The target was the very short patch repair endonuclease, a DNA repair enzyme, from an unclassified Mesorhizobium. Its binding site was a largely helical surface, with aliphatic side chains bordered by polar residues and the end of the chain.

Target sequence: MMTSRSEAMDAGVSARMRKQRVADTQAETLVRTALFAVGIRYRKHWPVPGRRRRTIDIAMPGRKLAIFIDGCFWHGCEVHKTVPRSNEAWWRAKLDENRRRDHETTELLVGQGWKVLRFWEHDRSSEVVAAVIRSISEMDAYNG

The starting binder was a 112-residue nanobody: EVQLVESGGGLVQAGGSLRLSCVASGIPISRLFLAWYRQPPGNERDWVATIQGGYIVYADSVKGRFTVSRDNAKNTLYLQMNSLEPEDTATYYCWDYNRRIWGQGTLVTVSS

This is the structural model for those sequences.
Amino acid sequence: MMTSRSEAMDAGVSARMRKQRVADTQAETLVRTALFAVGIRYRKHWPVPGRRRRTIDIAMPGRKLAIFIDGCFWHGCEVHKTVPRSNEAWWRAKLDENRRRDHETTELLVGQGWKVLRFWEHDRSSEVVAAVIRSISEMDAYNG
Amino acid sequence: EVQLVESGGGLVQAGGSLRLSCVASGIPISRLFLAWYRQPPGNERDWVATIQGGYIVYADSVKGRFTVSRDNAKNTLYLQMNSLEPEDTATYYCWDYNRRIWGQGTLVTVSS
Repeated sequence: MMTSRSEAMDAGVSARMRKQRVADTQAETLVRTALFAVGIRYRKHWPVPGRRRRTIDIAMPGRKLAIFIDGCFWHGCEVHKTVPRSNEAWWRAKLDENRRRDHETTELLVGQGWKVLRFWEHDRSSEVVAAVIRSISEMDAYNG
Repeated sequence: EVQLVESGGGLVQAGGSLRLSCVASGIPISRLFLAWYRQPPGNERDWVATIQGGYIVYADSVKGRFTVSRDNAKNTLYLQMNSLEPEDTATYYCWDYNRRIWGQGTLVTVSS
């Protein structure tokens, strides 16, 4: 019983994870392309200090600016949050774990002096770029 | 080598207007990642506005009053300042983000 449900969960989970990974890559790529087009330099998938298995989607290590582009499904966006009908308990637990991890990563980075910006995949890349420009501008005023 | 030279500062009464210029040399201004900053007397430098690639972002304190524009033929960045207040008194600087170069600054004094 448990094994049979677990195998069905694994198959359904794998299919959805592959679909979500593609969407996450596309959203991130749109933002990175927009940042590159305006001449903002960054590192992609930069290791989180102290958590080598975790990465910052878009990082400016010299400024200690970390930018995350969160998939609506995977990170529990309040607007697009949906829990799959199949394996609901498993998916709720997974989404809760992801939110806990996001919070932990943000607190770790903030505690190390990083500024952390989190955006949803549904956010317009133009709005993300404007917010990044604002953050860089405010940070450089102090250090300039 | 890129150089930035500001001008257009001066004394103006509160409620008045002034236009600052930042002339760039060395590279076409359309390819520069530029901003206006200001340093009030005795205070830290504050961000005013940034322009790059069709994006213009303003500090909250100047929104609706200040406008940034470019003239590519003159290789010049402008800051149009309207409804000036005594709190806008500062030395205004042009900044190149990628090369980390400041201009010399131009002083704006707003009298009450």

Residues are numbered sequentially along each chain, not by an antibody convention. Every structure and binding outcome described here was computed rather than measured.

In the starting model, the binder's CDR2 residues Thr50, Gln52, Tyr55 and Val57 covered target Val38 and the helix around Ile133. Framework Tyr37 and Trp47 and CDR3 Tyr97 gathered around target Ser137.

## Mutant 1: positions 52 and 97

The binder received p.Gln52Asp + p.Tyr97Phe, and the predicted outcome was a large decline in binding. Binder Gln52 had donated a hydrogen bond to the backbone of target Val38, and Tyr97 had bonded to target Ser137. The mutant could not be placed reliably. A carboxylate beside a nonpolar patch may have been costly, but the changes were not separated, and both were discarded.

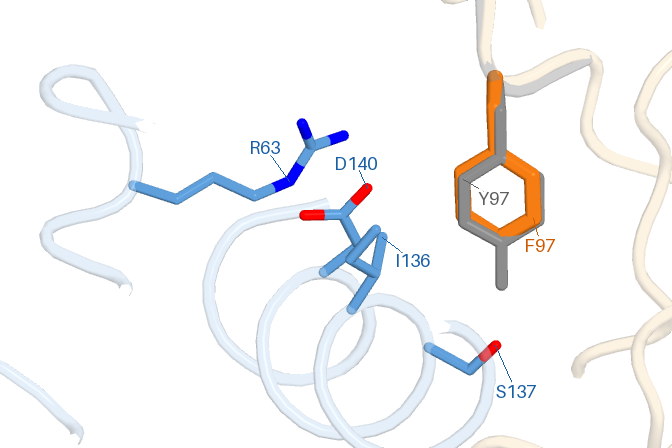
The p.Tyr97Phe change overlaid on the earlier pose, with the old side chain gray, the new one orange, and target Arg63, Ile136, Ser137 and Asp140 blue. In every panel, a dashed line is a polar contact in that particular model; a bond that most other predictions lack is treated as absent in the text.

## Mutant 2: position 57

When p.Val57Ile was applied, binding was predicted to strengthen. Isoleucine met the same target residues as valine: Ala130, Ile133 and Arg134. Its extra carbon probably filled the space against the helix more completely. This became the best design so far.

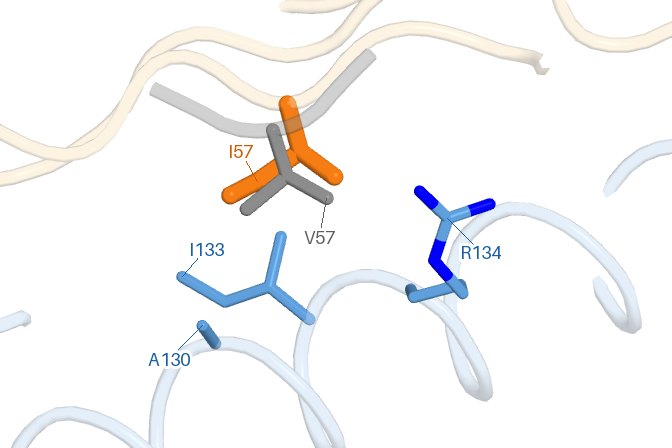
The p.Val57Ile change beside target Ala130, Ile133 and Arg134.

## Mutant 3: position 58

The p.Tyr58Asp change left predicted binding about as it was. Binder residue 58 hydrogen-bonded to target Arg134 through its backbone, which aspartate could supply equally well. Binder Trp95 gained contact with target Asp140 without evident benefit, and Tyr58 was retained.

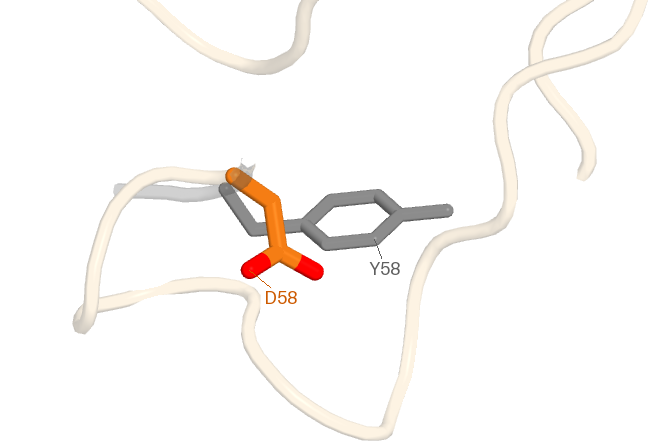
The p.Tyr58Asp change, with no target residue near enough to draw.

## Mutant 4: positions 97 and 100

With p.Tyr97Gln + p.Arg100Phe, the binder was predicted to grip far worse. In the best design so far, Tyr97 lay against target Ile136 and Asp140, while Arg100 sat near the likewise positive target Arg63. Although that possible repulsion was removed, no dependable complex emerged. Either change could have been responsible, and neither was kept.

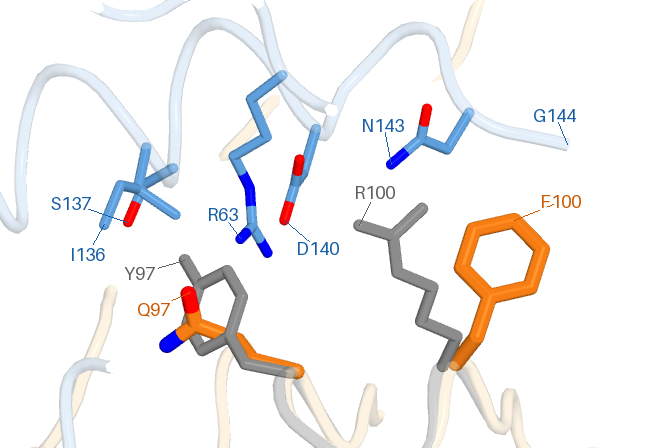
The p.Tyr97Gln + p.Arg100Phe changes overlaid on the earlier pose, near target Arg63, Ile136, Asp140 and Asn143.

## Mutant 5: positions 52 and 97

The pair p.Gln52Trp + p.Tyr97Phe was predicted to make a tighter binder than the best design so far. Trp52 preserved the hydrogen bond to the backbone of target Val38 and also reached Ile40, Ile133 and Ile136. An indole suits such a spot, combining a hydrogen-bond donor with a broad nonpolar face. Binder Phe97 rested against target Ile136, Ser137 and Asp140.

Elsewhere, binder Trp95 and Trp102 gained hydrogen bonds to target Asp140 and the Asn143 backbone, respectively, while binder Ile57 lost touch with target Ala130. Neither change could be credited alone, and both were carried forward.

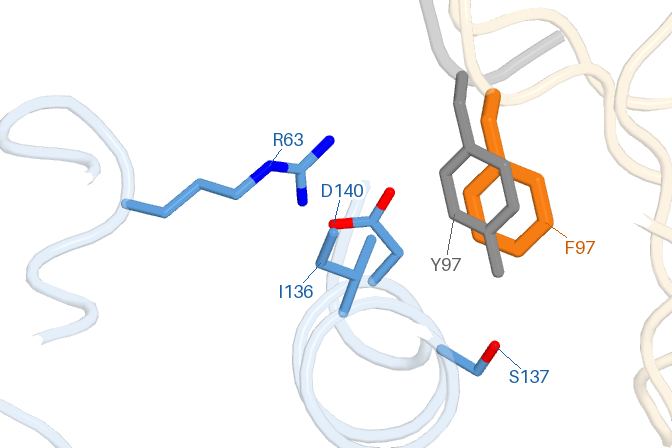
The p.Tyr97Phe change beside target Arg63, Ile136, Ser137 and Asp140.

## Mutant 6: positions 58 and 97

The changes p.Tyr58Trp + p.Phe97Val were made, and computed binding declined steeply. No reliable binding geometry was found. Because position 58 had tolerated aspartate, loss of the ring against target Ile136 seemed the likelier cause, although a bulky Trp58 could also have interfered. Both were dropped.

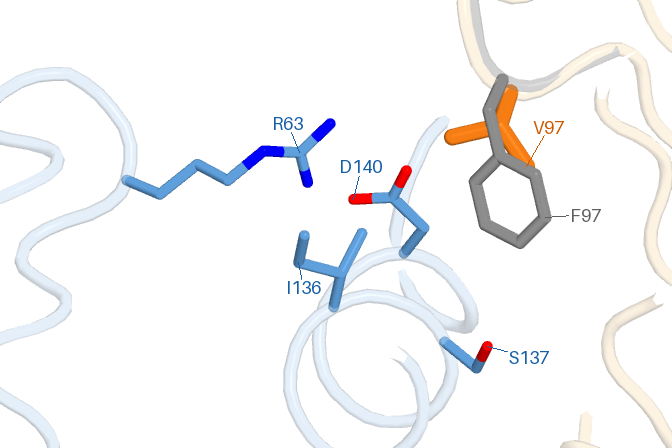
The p.Phe97Val change overlaid on the earlier pose, near target Arg63, Ile136, Ser137 and Asp140.

## Mutant 7: position 97

When p.Phe97Ile was introduced, modelled binding weakened. Isoleucine only grazed target Arg63 and Asp140, giving up Ile136 and Ser137, and binder Trp102 lost its bond to target Asn143. Hydrophobicity apparently could not replace the reach and flat shape of the ring, so Phe97 stayed.

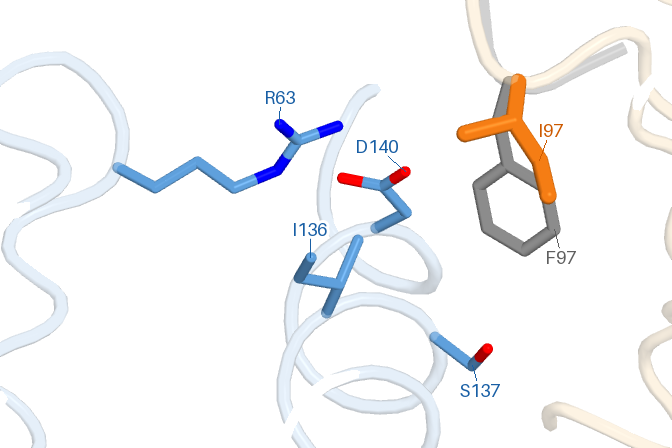
The p.Phe97Ile change with target Arg63, Ile136, Ser137 and Asp140.

## Mutant 8: positions 55 and 57

The effect of p.Tyr55Arg + p.Ile57Gly was to weaken predicted binding greatly. Binder Tyr55 had spanned target Val38, Ser126, Val129, Ala130 and Ile133, and Ile57 had covered target Ile133 and Arg134. The mutant had no trustworthy placement and was set aside. Adding a charge and removing a side chain plausibly left this mostly nonpolar surface poorly matched.

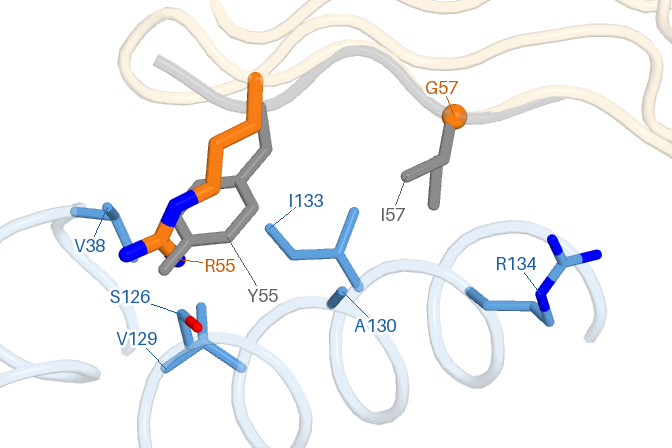
The p.Tyr55Arg + p.Ile57Gly changes overlaid on the earlier pose, near target Val38, Val129, Ala130, Ile133 and Arg134.

## Mutant 9: position 50

With p.Thr50Tyr, the expected grip was far poorer. The small binder threonine had touched target Ile133 and hydrogen-bonded to Ser137. Tyrosine was probably too large for that space, though no convincing complex was available to show it. Thr50 was retained.

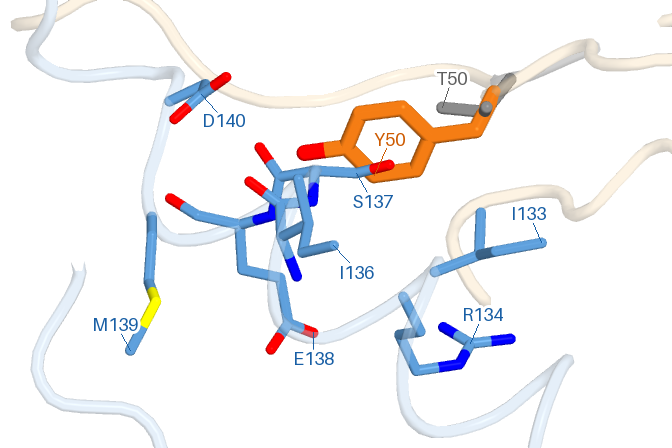
The p.Thr50Tyr change overlaid on the earlier pose, near target Ile133, Arg134, Ile136 and Ser137.

## Mutant 10: position 100

The p.Arg100Lys change made the binder neither clearly tighter nor looser in prediction. Arginine had hydrogen-bonded to target Asn143 while lying near Arg63, whereas lysine made no persistent contact. The lost bond and relieved repulsion may have offset each other, or both may have mattered little. Arg100 stayed.

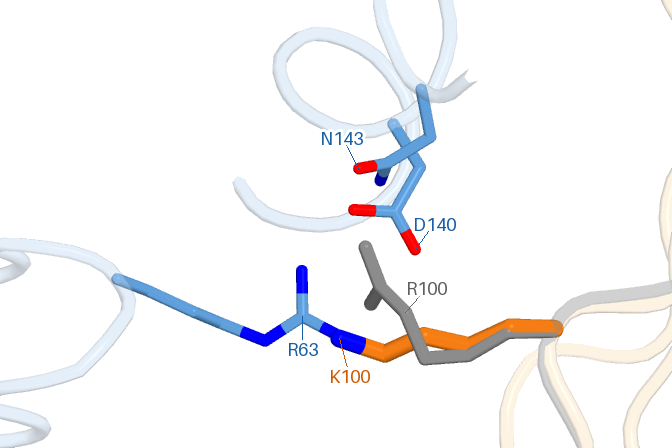
The p.Arg100Lys change with target Arg63, Asp140 and Asn143.

## Mutant 11: position 57

The binder received p.Ile57Leu, and the computed outcome was essentially unchanged binding. Leucine kept target Ile133 and Arg134 and regained Ala130. Binder Phe33 picked up target Gly39, while binder Thr50 lost target Ile133. Either isomer seemed to fit, and isoleucine was kept.

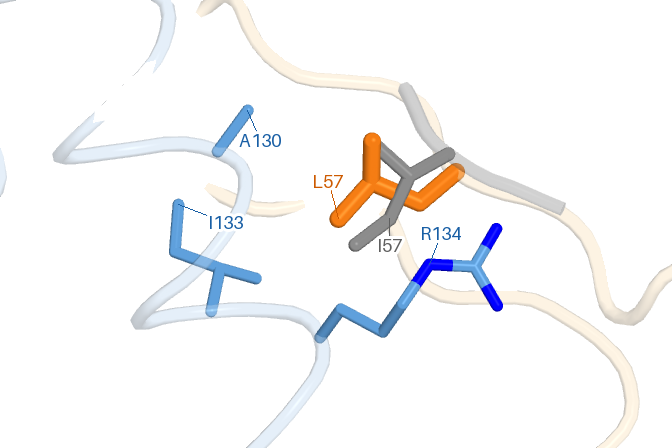
The p.Ile57Leu change beside target Ala130, Ile133 and Arg134.

## Mutant 12: positions 58 and 100

When p.Tyr58Lys + p.Arg100Lys was applied, binding was expected to remain about the same. Binder Lys58 maintained the backbone bond to target Arg134, and Lys100 again found no lasting partner. This agreed with the earlier single changes at these positions, and neither lysine was adopted.

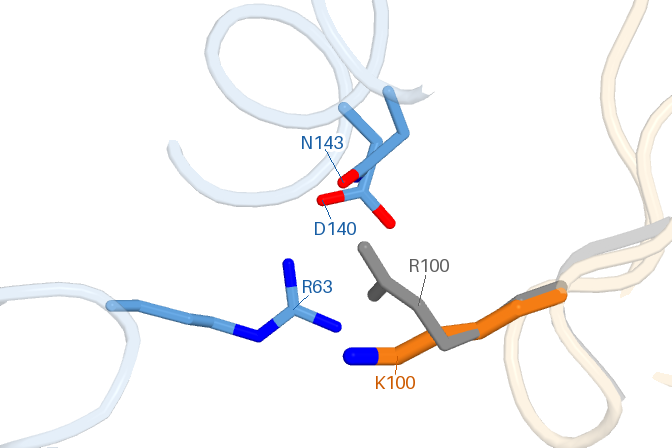
The p.Arg100Lys change in the double mutant, with target Arg63, Asp140 and Asn143.

## Mutant 13: position 55

The p.Tyr55Lys change sharply weakened predicted binding. Lysine merely brushed target Ser126, abandoning the nonpolar patch that the ring had covered. Binder Phe33 and Trp52 found new nonpolar contacts, but Trp52 lost its bond to the backbone of target Val38. This single change suggested that the broad coverage of Tyr55 was important, and tyrosine was retained.

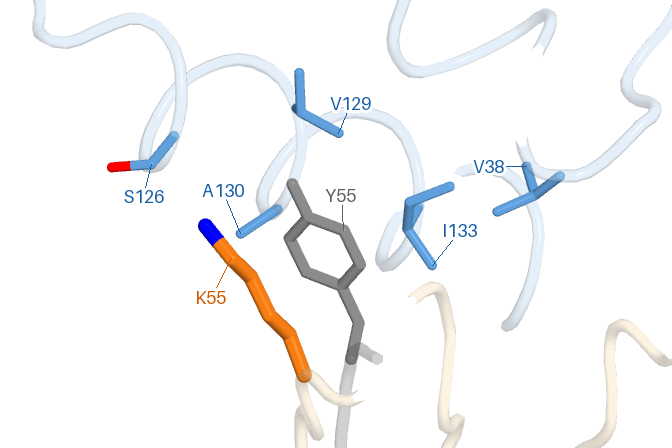
The p.Tyr55Lys change with target Val38, Ser126, Val129, Ala130 and Ile133.

## Mutant 14: positions 50 and 100

With p.Thr50Val + p.Arg100Ala, the binder was predicted to hold the target far less well. It could not be positioned with confidence. Valine resembles threonine in shape but lacks the hydroxyl that had bonded to target Ser137, and alanine could not reproduce arginine's bond to target Asn143. Their separate effects were unknown, and both were rejected.

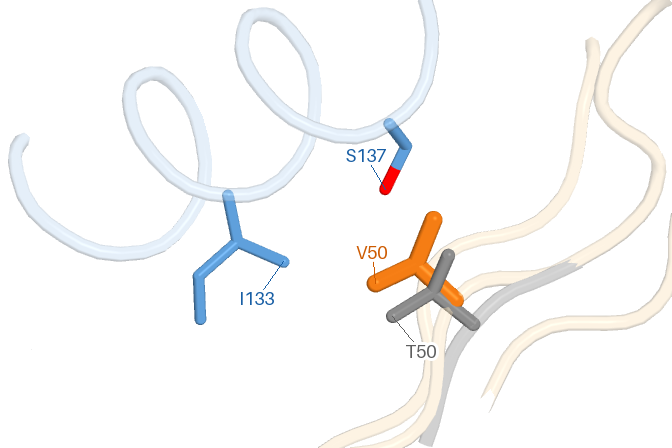
The p.Thr50Val change overlaid on the earlier pose, near target Ile133 and Ser137.

## Mutant 15: position 97

The reversion p.Phe97Tyr was predicted to give a much looser binder. Tyrosine hydrogen-bonded to target Ser137 and touched Val38, but left Ile136 and Asp140. Binder Trp52 lost its bond to target Val38, and binder Tyr55 lost target Val38 and Ala130.

Tyrosine had been tolerated alongside Gln52, so its hydroxyl may have become hard to accommodate once Trp52 occupied the same region. A new hydrogen bond can cost more than it returns if its neighbours must shift. Phe97 was kept.

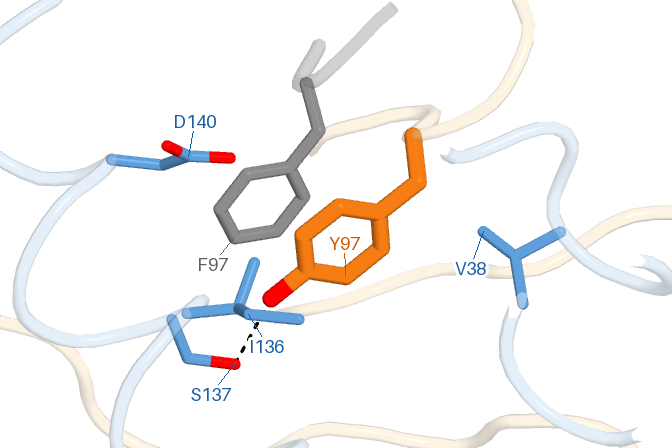
The p.Phe97Tyr change beside target Val38, Ile136, Ser137 and Asp140.

## Mutant 16: position 33

The change p.Phe33Tyr was made in CDR1, with no appreciable effect on modelled binding. Phenylalanine had skimmed target Val38 and Gly39, whereas tyrosine hydrogen-bonded to the Val38 backbone. That bond perhaps only repaid the cost of taking the hydroxyl out of water. Phe33 remained.

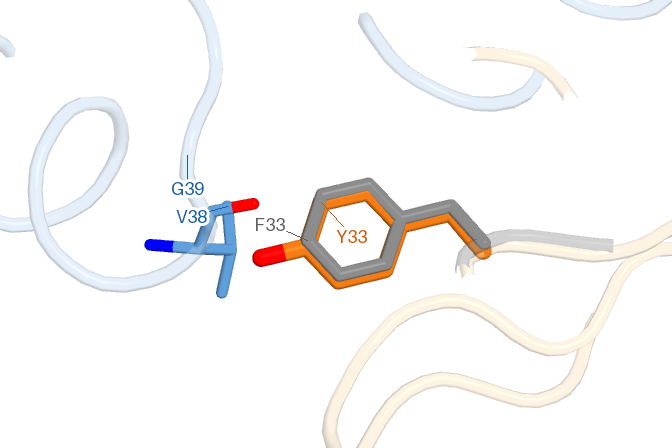
The p.Phe33Tyr change beside target Val38 and Gly39.

## Mutant 17: position 100

When p.Arg100Val was applied, predicted binding weakened greatly. No credible complex was obtained, and the change was discarded. Losing the bond to target Asn143 did not explain this, since lysine had lost it harmlessly. A short, branched, nonpolar residue may instead have disturbed the binder's CDR3 loop.

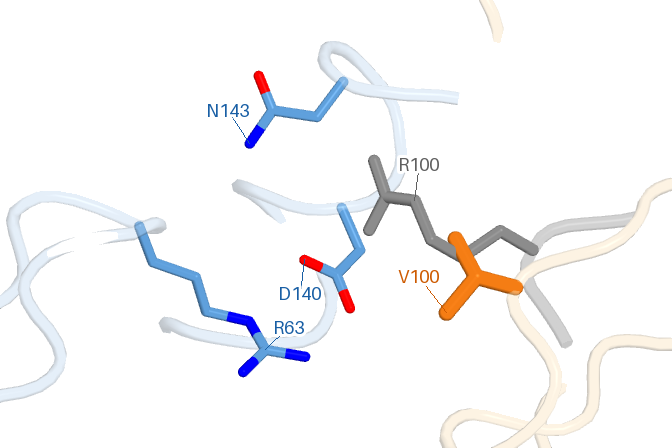
The p.Arg100Val change overlaid on the earlier pose, near target Arg63, Asp140 and Asn143.

## What the predictions favored

The best design overall was mutant 5, carrying p.Gln52Trp + p.Val57Ile + p.Tyr97Phe. It was predicted to bind far better than the starting nanobody, with moderate confidence in the modelled interface.

Final sequence: EVQLVESGGGLVQAGGSLRLSCVASGIPISRLFLAWYRQPPGNERDWVATIWGGYIIYADSVKGRFTVSRDNAKNTLYLQMNSLEPEDTATYYCWDFNRRIWGQGTLVTVSS

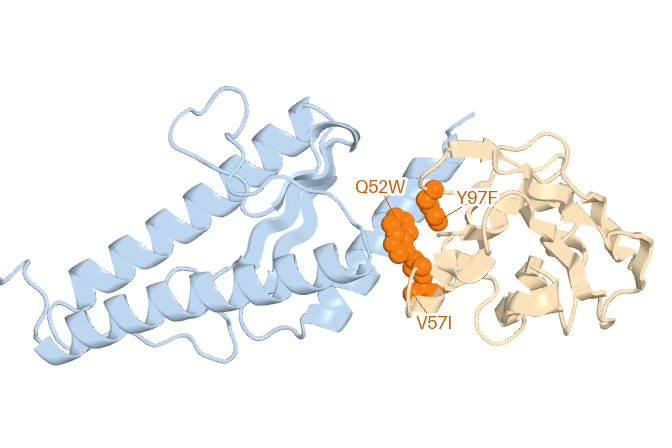
The whole final complex, with the target pale blue, the binder pale orange and the side chains that differ from the start as orange spheres.

The predictions favored broad nonpolar coverage of target Val38, Ile40, Ile133 and Ile136. On the binder, this meant tryptophan at 52 paired with phenylalanine at 97, the tyrosine ring at 55, and isoleucine or leucine at 57. Small, hydroxyl-bearing Thr50 suited target Ser137. Binder Tyr37, Arg45, Trp47, Trp95 and Trp102 completed the interface but were never varied.

Binder position 58, which bonded through its backbone, accepted either charge, and position 33 accepted phenylalanine or tyrosine. Position 100 did best with long, positive arginine or lysine, despite nearby target Arg63. The predictions disfavored bulk at binder position 50, a positive side chain at 55, valine at 100 and, alongside Trp52, either a branched aliphatic residue or tyrosine at 97.